# Fitting a nanobody to a helical face of a GSKIP domain

How do you cover an oily patch of protein without stranding the charged groups around it? This mostly helical site, on a GSKIP domain-containing protein from Unionidae mussels, mixes leucines and aromatic rings with lysines, arginines and glutamates. A binder has to displace water from the former while leaving the latter with water or a partner.

The target sequence is: MDDEDNYSLKIEANEIVKEVSYSVNEVKVSEKLPKTKELVYLNICTKENVKLCVELSLQGYRVVSRNYDIIEEKMSESRFFETIYALLDTLSPGYRNTFSEALMMKLQGLQQQRAQKGEEST

The starting nanobody is: QVQLVESGGGLVQAGGSLRLSCAASGYTFSLAFMGWYRQAPGKERELVAGIILPFGSLYYADSVKGRFTISRDNAKNTVYLQMNSLKPEDTAVYYCAAVEKSDFDKAYWGQGTQVTVSS

The two are predicted to dock like this:
């Protein structure tokens, strides 16, 4: 709906990397696993130091291994999550709180919008 | 790009109620937050209430807890602020604000709606 072309999961994955970076130790798109318009993989290290490889497909998000860049056959029956937030909220106990804390710090900063910088202006 | 339009402000007697609406348009699924700030003349802007959109978590300033209720209609990309038991000190311009998920430094602001509470 947002574009005449179909959604590209490559683009969505890049946006997800930015969106969750506030609340994980590491997140990036896998360069070793398939990367297509309909299938992308994310490597995530949670604040708990748990490594995850997450499949992003038209079915949603699922964990495919607890290692970077690996698909473990035994994980093929793991549940799909509708959003990366739901997945991380389930698997990373600190995720929701760290996201919310970083956001609240910004929101409180917006209360001080007066010209607080003393830089020269003409 | 996201655009925010507030409505519902006006003049009301102390003790009365108003409901503010903020409709978001554009690329709205990119948002991490929608909520309300207010600013009275000569004062700093104050965060009043809001929703952390990925989780639905609610925020209220202490000065409005128990009197104001925030809610949203996801189908309309609209956030509502129900303001009850209004006091003269609630008089301000109320601004809808939103913040991007991918960059918390990227904020959007509405034009503001005046709320005036008379004694």
């Amino acid at each position: 709906m947002d574009d005449e072309d179909n959604y590209s999961l490559k683009i969505e994955a890049n946006e997800i990397v930015k969106e969750v970076s506030y609340s994980v130790n590491e997140v990036k798109v896998s360069e070793k696993l398939p990367k297509t318009k309909e299938l992308v993989y994310l490597n995530i290290c949670t604040k708990e130091n748990v490594k995850l490889c997450v499949e992003l497909s038209l079915q949603g998000y699922r964990v495919v291994s607890r290692n970077y860049d690996i698909i473990e056959e035994k994980m093929s029956e793991s549940r799909f999550f509708e959003t990366i937030y739901a997945l991380l909220d389930t698997l990373s106990p600190g995720y929701r709180n760290t996201f919310s804390e970083a956001l609240m710090m910004k929101l409180q900063g917006l209360q001080q919008q007066r010209a607080q910088k003393g830089e020269e202006s003409t | 790009q996201v655009q925010l339009v507030e409505s519902g402000g006006g003049l009301v007697q102390a003790g009365g109620s108003l409901r503010l609406s903020c409709a978001a348009s554009g690329y709205t699924f990119s948002l991490a937050f929608m909520g309300w700030y207010r600013q009275a003349p000569g004062k700093e802007r104050e965060l009043v209430a809001g929703i952390i959109l990925p989780f639905g978590s609610l925020y209220y300033a202490d000065s409005v807890k128990g009197r104001f209720t925030i809610s949203r209609d996801n189908a309309k990309n609209t956030v509502y602020l129900q303001m009850n038991s209004l006091k003269p000190e609630d008089t301000a311009v109320y601004y809808c604000a939103a913040v991007e998920k991918s960059d918390f430094d990227k904020a959007y602001w509405g034009q503001g709606t005046q709320v005036t509470v008379s004694s």

Residues are numbered sequentially along each chain, without an antibody numbering scheme. All structures and outcomes here are model predictions, untested by experiment. Each design is compared with its parent, the best design up to that point.

## The CDR2 and CDR3 loops

What happens when F55Y adds a hydroxyl to a ring in CDR2? Predicted affinity is much lower. In the parent, the binder's Phe55 rests against the target's Tyr95, Arg96 and Phe99, but with tyrosine the model cannot place the nanobody reliably. The spot may offer neither room nor a partner for a polar tip.

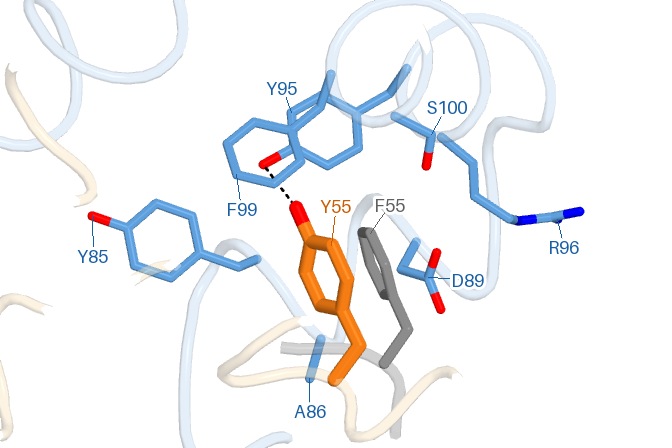
F55Y near the target's Tyr95, Arg96 and Phe99, with the old side chain gray, the new one orange and target residues blue. In every panel, a dashed line is a polar contact in that particular model; only those that persist from model to model count as bonds in the text.

How do F104H and A107K fare together in CDR3? They come out far behind in the prediction. The binder's Phe104 sits among the target's Tyr22, Phe99, Ala102, Leu103 and Lys106, while its Ala107 only grazes the target's Leu110. The edited design has no dependable binding position. A smaller, more polar ring may suit that largely nonpolar hollow poorly, though the added lysine could also be responsible.

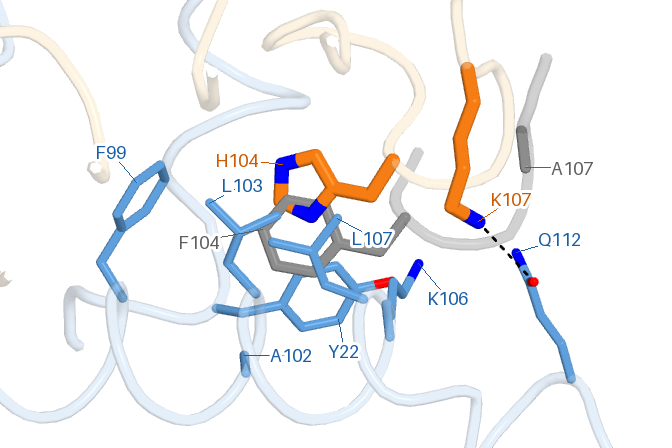
F104H and A107K, with target residues including Tyr22, Phe99, Leu103 and Lys106.

What about F29Q in CDR1 with P54I in CDR2? The modelled interaction gets stronger, and both edits pass into the new parent. Neither residue at binder position 29 keeps a lasting hold on the target. Ile54 lies against the target's Tyr85 and Phe99, as the proline does. Isoleucine may fit those rings better or free the loop's backbone, but the contacts are unchanged and neither edit is tested alone.

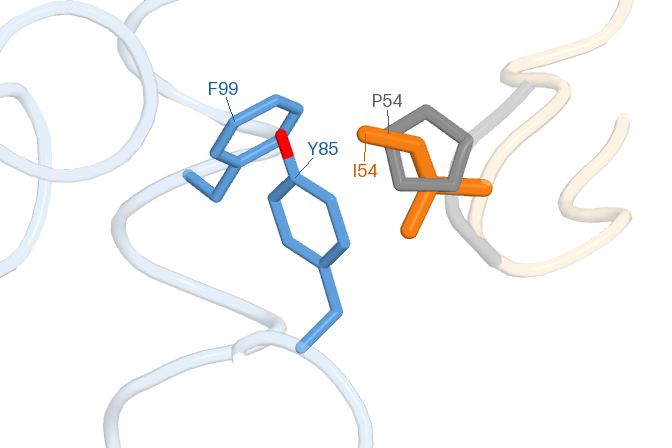
P54I beside the target's Tyr85 and Phe99.

Does D103T, which removes a charge from CDR3, change the picture? Predicted affinity is lower, so the aspartate stays. The binder's Asp103 only brushes the target's Tyr22, whereas threonine makes a backbone hydrogen bond to it and leans on the target's Lys18. These added contacts do not explain the loss. Perhaps the negative charge is useful near that lysine.

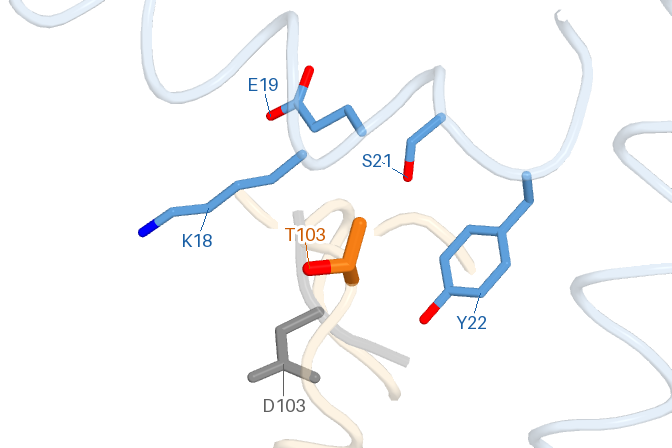
D103T with the target's Lys18, Glu19, Ser21 and Tyr22.

## CDR1 and the target's leucines

What follows from shrinking two side chains with F33S and I54V? The modelled interaction gets weaker. The binder's Ser33 still reaches the target's Leu103 and Leu107, as Phe33 does, but offers much less nonpolar surface. Val54 keeps the target's Tyr85 and loses its Phe99. Either edit could leave the interface less well filled, despite new contacts from the binder's Ala32 and Leu47.

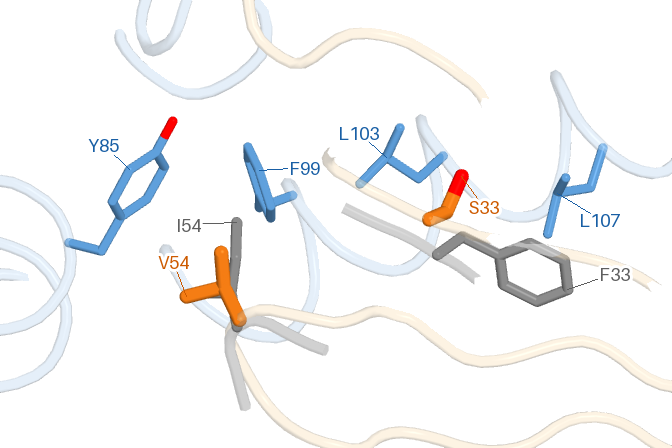
F33S and I54V with the target's Tyr85, Phe99, Leu103 and Leu107.

And if F33L alone swaps that ring for an aliphatic side chain? The design falls far behind in the prediction. Leucine meets the same two target leucines, while the binder's Val99 trades the target's Leu103 for its Lys106. Hydrophobicity alone seems insufficient: the broad, flat ring may cover this helix in a way that neither leucine nor serine can.

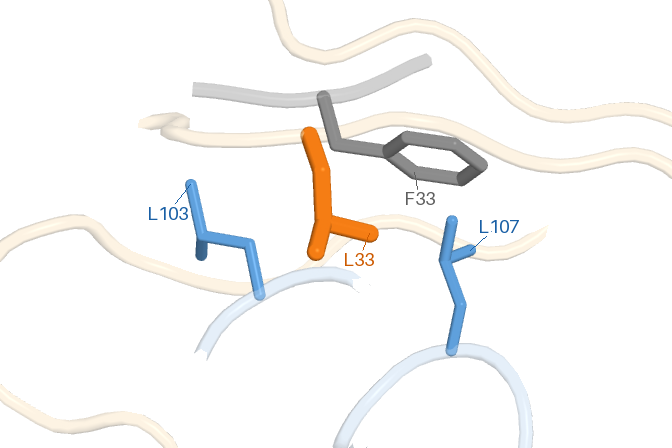
F33L against the target's Leu103 and Leu107.

## The surface around the target's Phe99

What comes of pairing I52E in CDR2 with F104W in CDR3? Predicted affinity is higher, and this design becomes the parent. The binder's Trp104 keeps all the phenylalanine's neighbours and its backbone hydrogen bond to the target's Tyr22, plausibly filling the hollow more completely. Position 52 exchanges the target's Ser100 for Phe99 and stays against Leu103. A few contacts lapse elsewhere, including that of the binder's Phe33 with the target's Leu103. The gain belongs to the pair of edits.

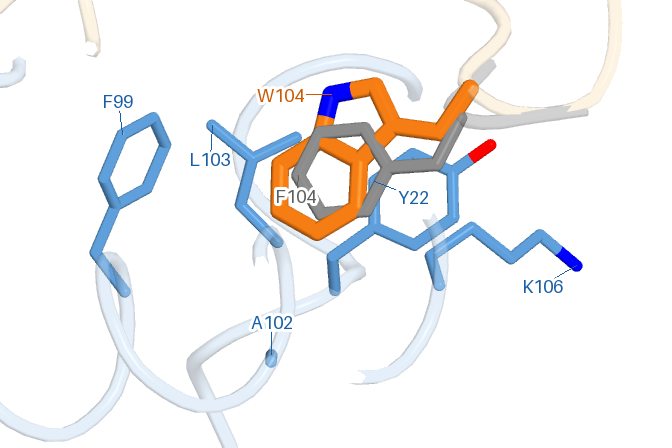
F104W among the target's Tyr22, Phe99, Ala102, Leu103 and Lys106.

Where do M34R in CDR1 and W104H leave the design? It comes out behind its parent in the prediction. The binder's His104 keeps the backbone hydrogen bond but no longer reaches the target's Phe99 or Ala102, which suggests an underfilled hollow. Binder position 34 makes no persistent target contact with either side chain, although arginine there could disturb the nanobody's own core.

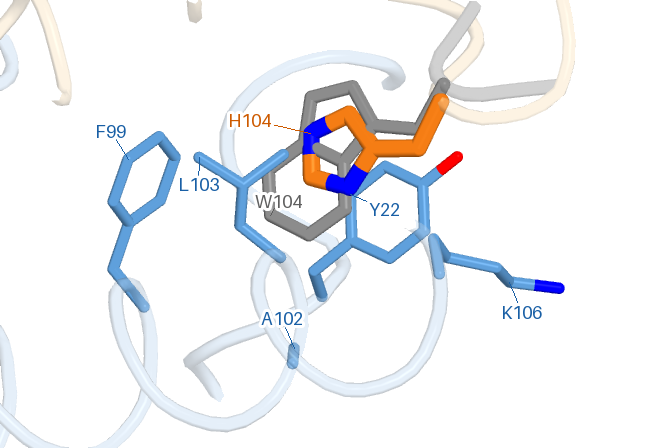
W104H with the target's Tyr22, Phe99, Ala102, Leu103 and Lys106.

What does F55Q do, putting an amide in place of the CDR2 ring? The modelled interaction gets much weaker. In this parent, the binder's Phe55 nestles among the target's Tyr85, Asp89, Tyr95, Arg96 and Phe99; with glutamine, the placement of the nanobody becomes uncertain. Taken with the tyrosine result, this suggests a pocket that prefers a wholly nonpolar ring, despite its charged neighbours.

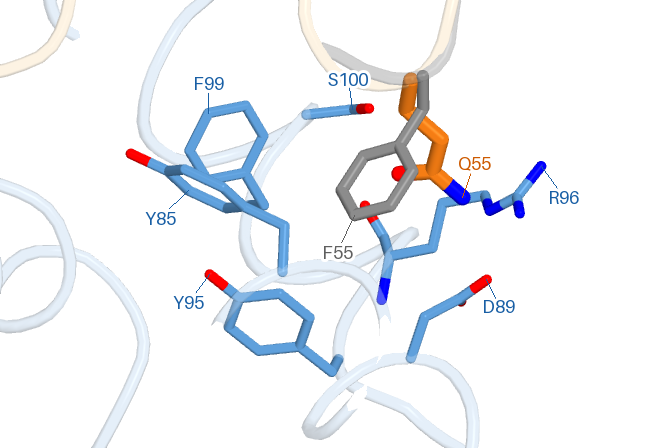
F55Q laid onto the parent's pose, with target residues including Tyr85, Asp89, Tyr95, Arg96 and Phe99.

## CDR3 and the target's charged rim

What difference does a single methyl group make in S102T? The design comes out ahead in the prediction and takes over as parent. The binder's Ser102 touches the target's Lys18, and threonine extends that contact to Glu19. The methyl probably covers more of the carbon stems of these side chains, while the hydroxyl remains suited to polar surroundings.

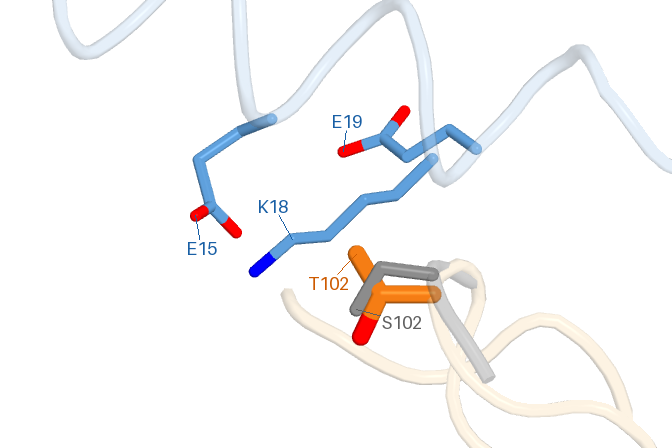
S102T beside the target's Glu15, Lys18 and Glu19.

How does the nanobody respond to Y59F in CDR2 with W104L? Predicted affinity drops sharply. The binder's Phe59 still lies on the target's Met104, but lacks the hydroxyl with which Tyr59 hydrogen bonds to the target's Gln108. The binder's Leu104, like histidine there, loses the target's Phe99. Both losses are plausible causes, and this design cannot separate them.

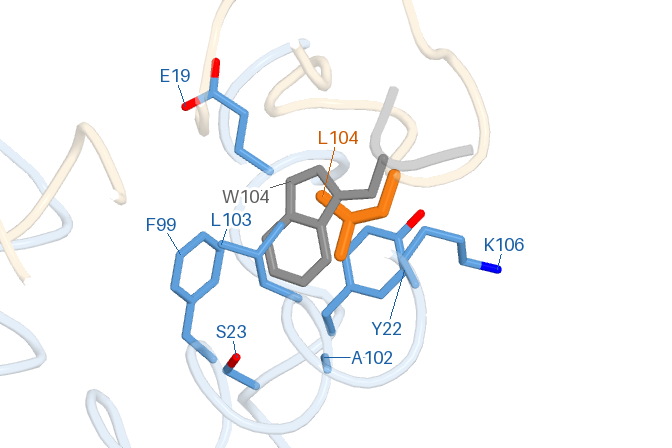
W104L with target residues including Tyr22, Phe99, Leu103 and Lys106.

What if K101H and T102W put rings side by side in CDR3? The modelled interaction is far weaker. In the parent, the binder's Lys101 meets the target's Glu19, and its Thr102 meets Lys18 and Glu19. After the edits, the model finds no trustworthy arrangement of the complex. Tryptophan may crowd this rim, or histidine may give up a useful positive charge.

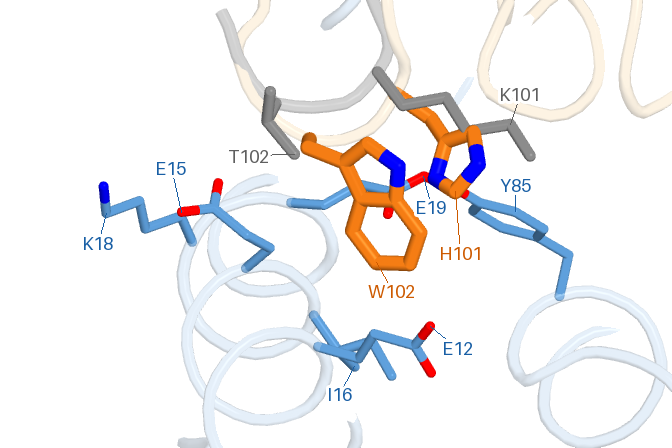
K101H and T102W near target residues including Glu15, Lys18, Glu19 and Tyr85.

How do W104F and K106Y, both in the binder's CDR3, compare with the parent? They land far behind in the prediction. Phenylalanine retains the tryptophan's partners, including the target's Phe99. The binder's Lys106 only skims the target's Leu110 and Glu119, and tyrosine makes no lasting contact. The contacts say little about so large a loss; a smaller ring, the missing charge or both may contribute.

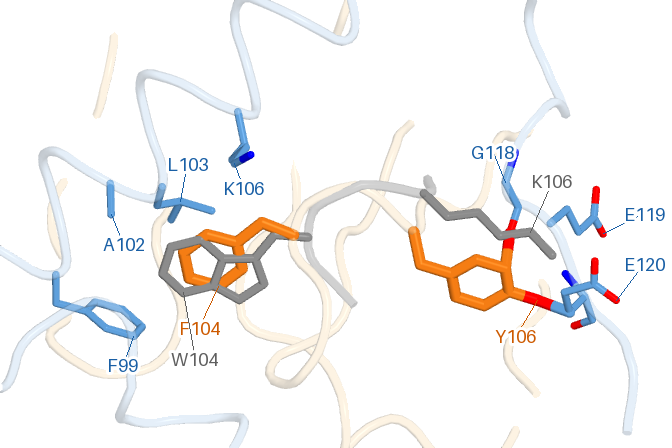
W104F and K106Y with target residues including Phe99, Leu103, Lys106 and Glu119.

What does W104Y do on its own? Predicted affinity is much lower. The binder's Tyr104 keeps the backbone hydrogen bond to the target's Tyr22 but loses contact with Phe99. With no second edit involved, this is the clearest evidence that the side chain here matters. Tryptophan's fused rings probably fill the hollow better than a single ring tipped with a hydroxyl.

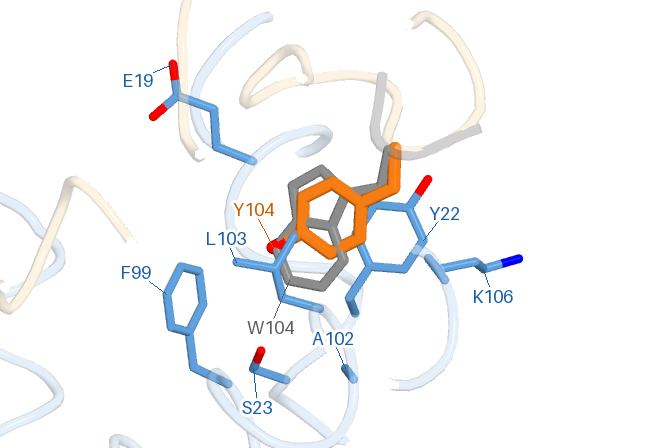
W104Y with target residues including Tyr22, Phe99, Ala102 and Leu103.

What is the effect of V99I with K101Q in CDR3? The modelled interaction weakens greatly. The binder's Ile99, like the valine, only grazes the target's leucines. Its Gln101 stays near the target's Glu19 and gains a hydrogen bond to Tyr85, but the nanobody shifts and its Thr102 leaves the target's Lys18. As with K101H, a positive charge near Glu19 is lost, though in neither design is that loss isolated.

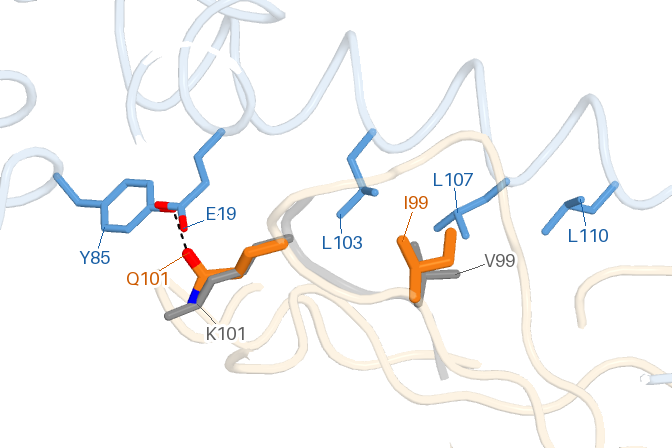
V99I and K101Q with the target's Glu19, Tyr85, Leu103, Leu107 and Leu110.

## What this target wants

The best design overall carries F29Q, I52E, P54I, S102T and F104W. It comes out far ahead of the starting nanobody in the prediction, with a confidently modelled interface.

Its sequence is: QVQLVESGGGLVQAGGSLRLSCAASGYTQSLAFMGWYRQAPGKERELVAGIELIFGSLYYADSVKGRFTISRDNAKNTVYLQMNSLKPEDTAVYYCAAVEKTDWDKAYWGQGTQVTVSS

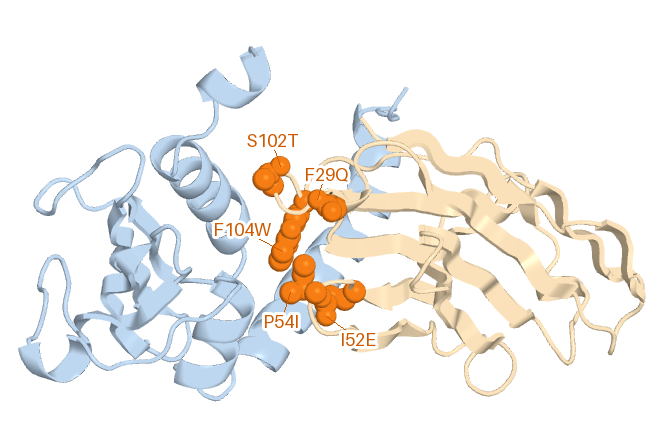
The final complex, with the target pale blue, the binder pale orange and side chains that differ from the start as orange spheres.

The predictions favor aromatic binder side chains over the target's nonpolar face: Trp104 in the hollow between Tyr22 and Phe99, Phe55 beside Tyr95 and Phe99, and Phe33 on Met104 and Leu107. The binder's Ile54 bridges the target's Tyr85 and Phe99, although its benefit, like those of Gln29 and Glu52, is never isolated.

At the rim, the predictions favor a compact binder Thr102 by the target's Lys18 and Glu19, keeping Asp103 and, less certainly, Lys101 and Tyr59. The binder's Asp105 forms a salt bridge with the target's Lys106, and its framework residues Tyr37 and Leu47 hydrogen bond to the target's Leu107 and Gln111, but no edit tests these.

On the binder, the changes to avoid are polar groups at position 55, smaller side chains at 33 or 104 and, more tentatively, bulky rings at the charged rim. Extra contacts alone are a poor guide, since several designs gain them and still have lower predicted affinity.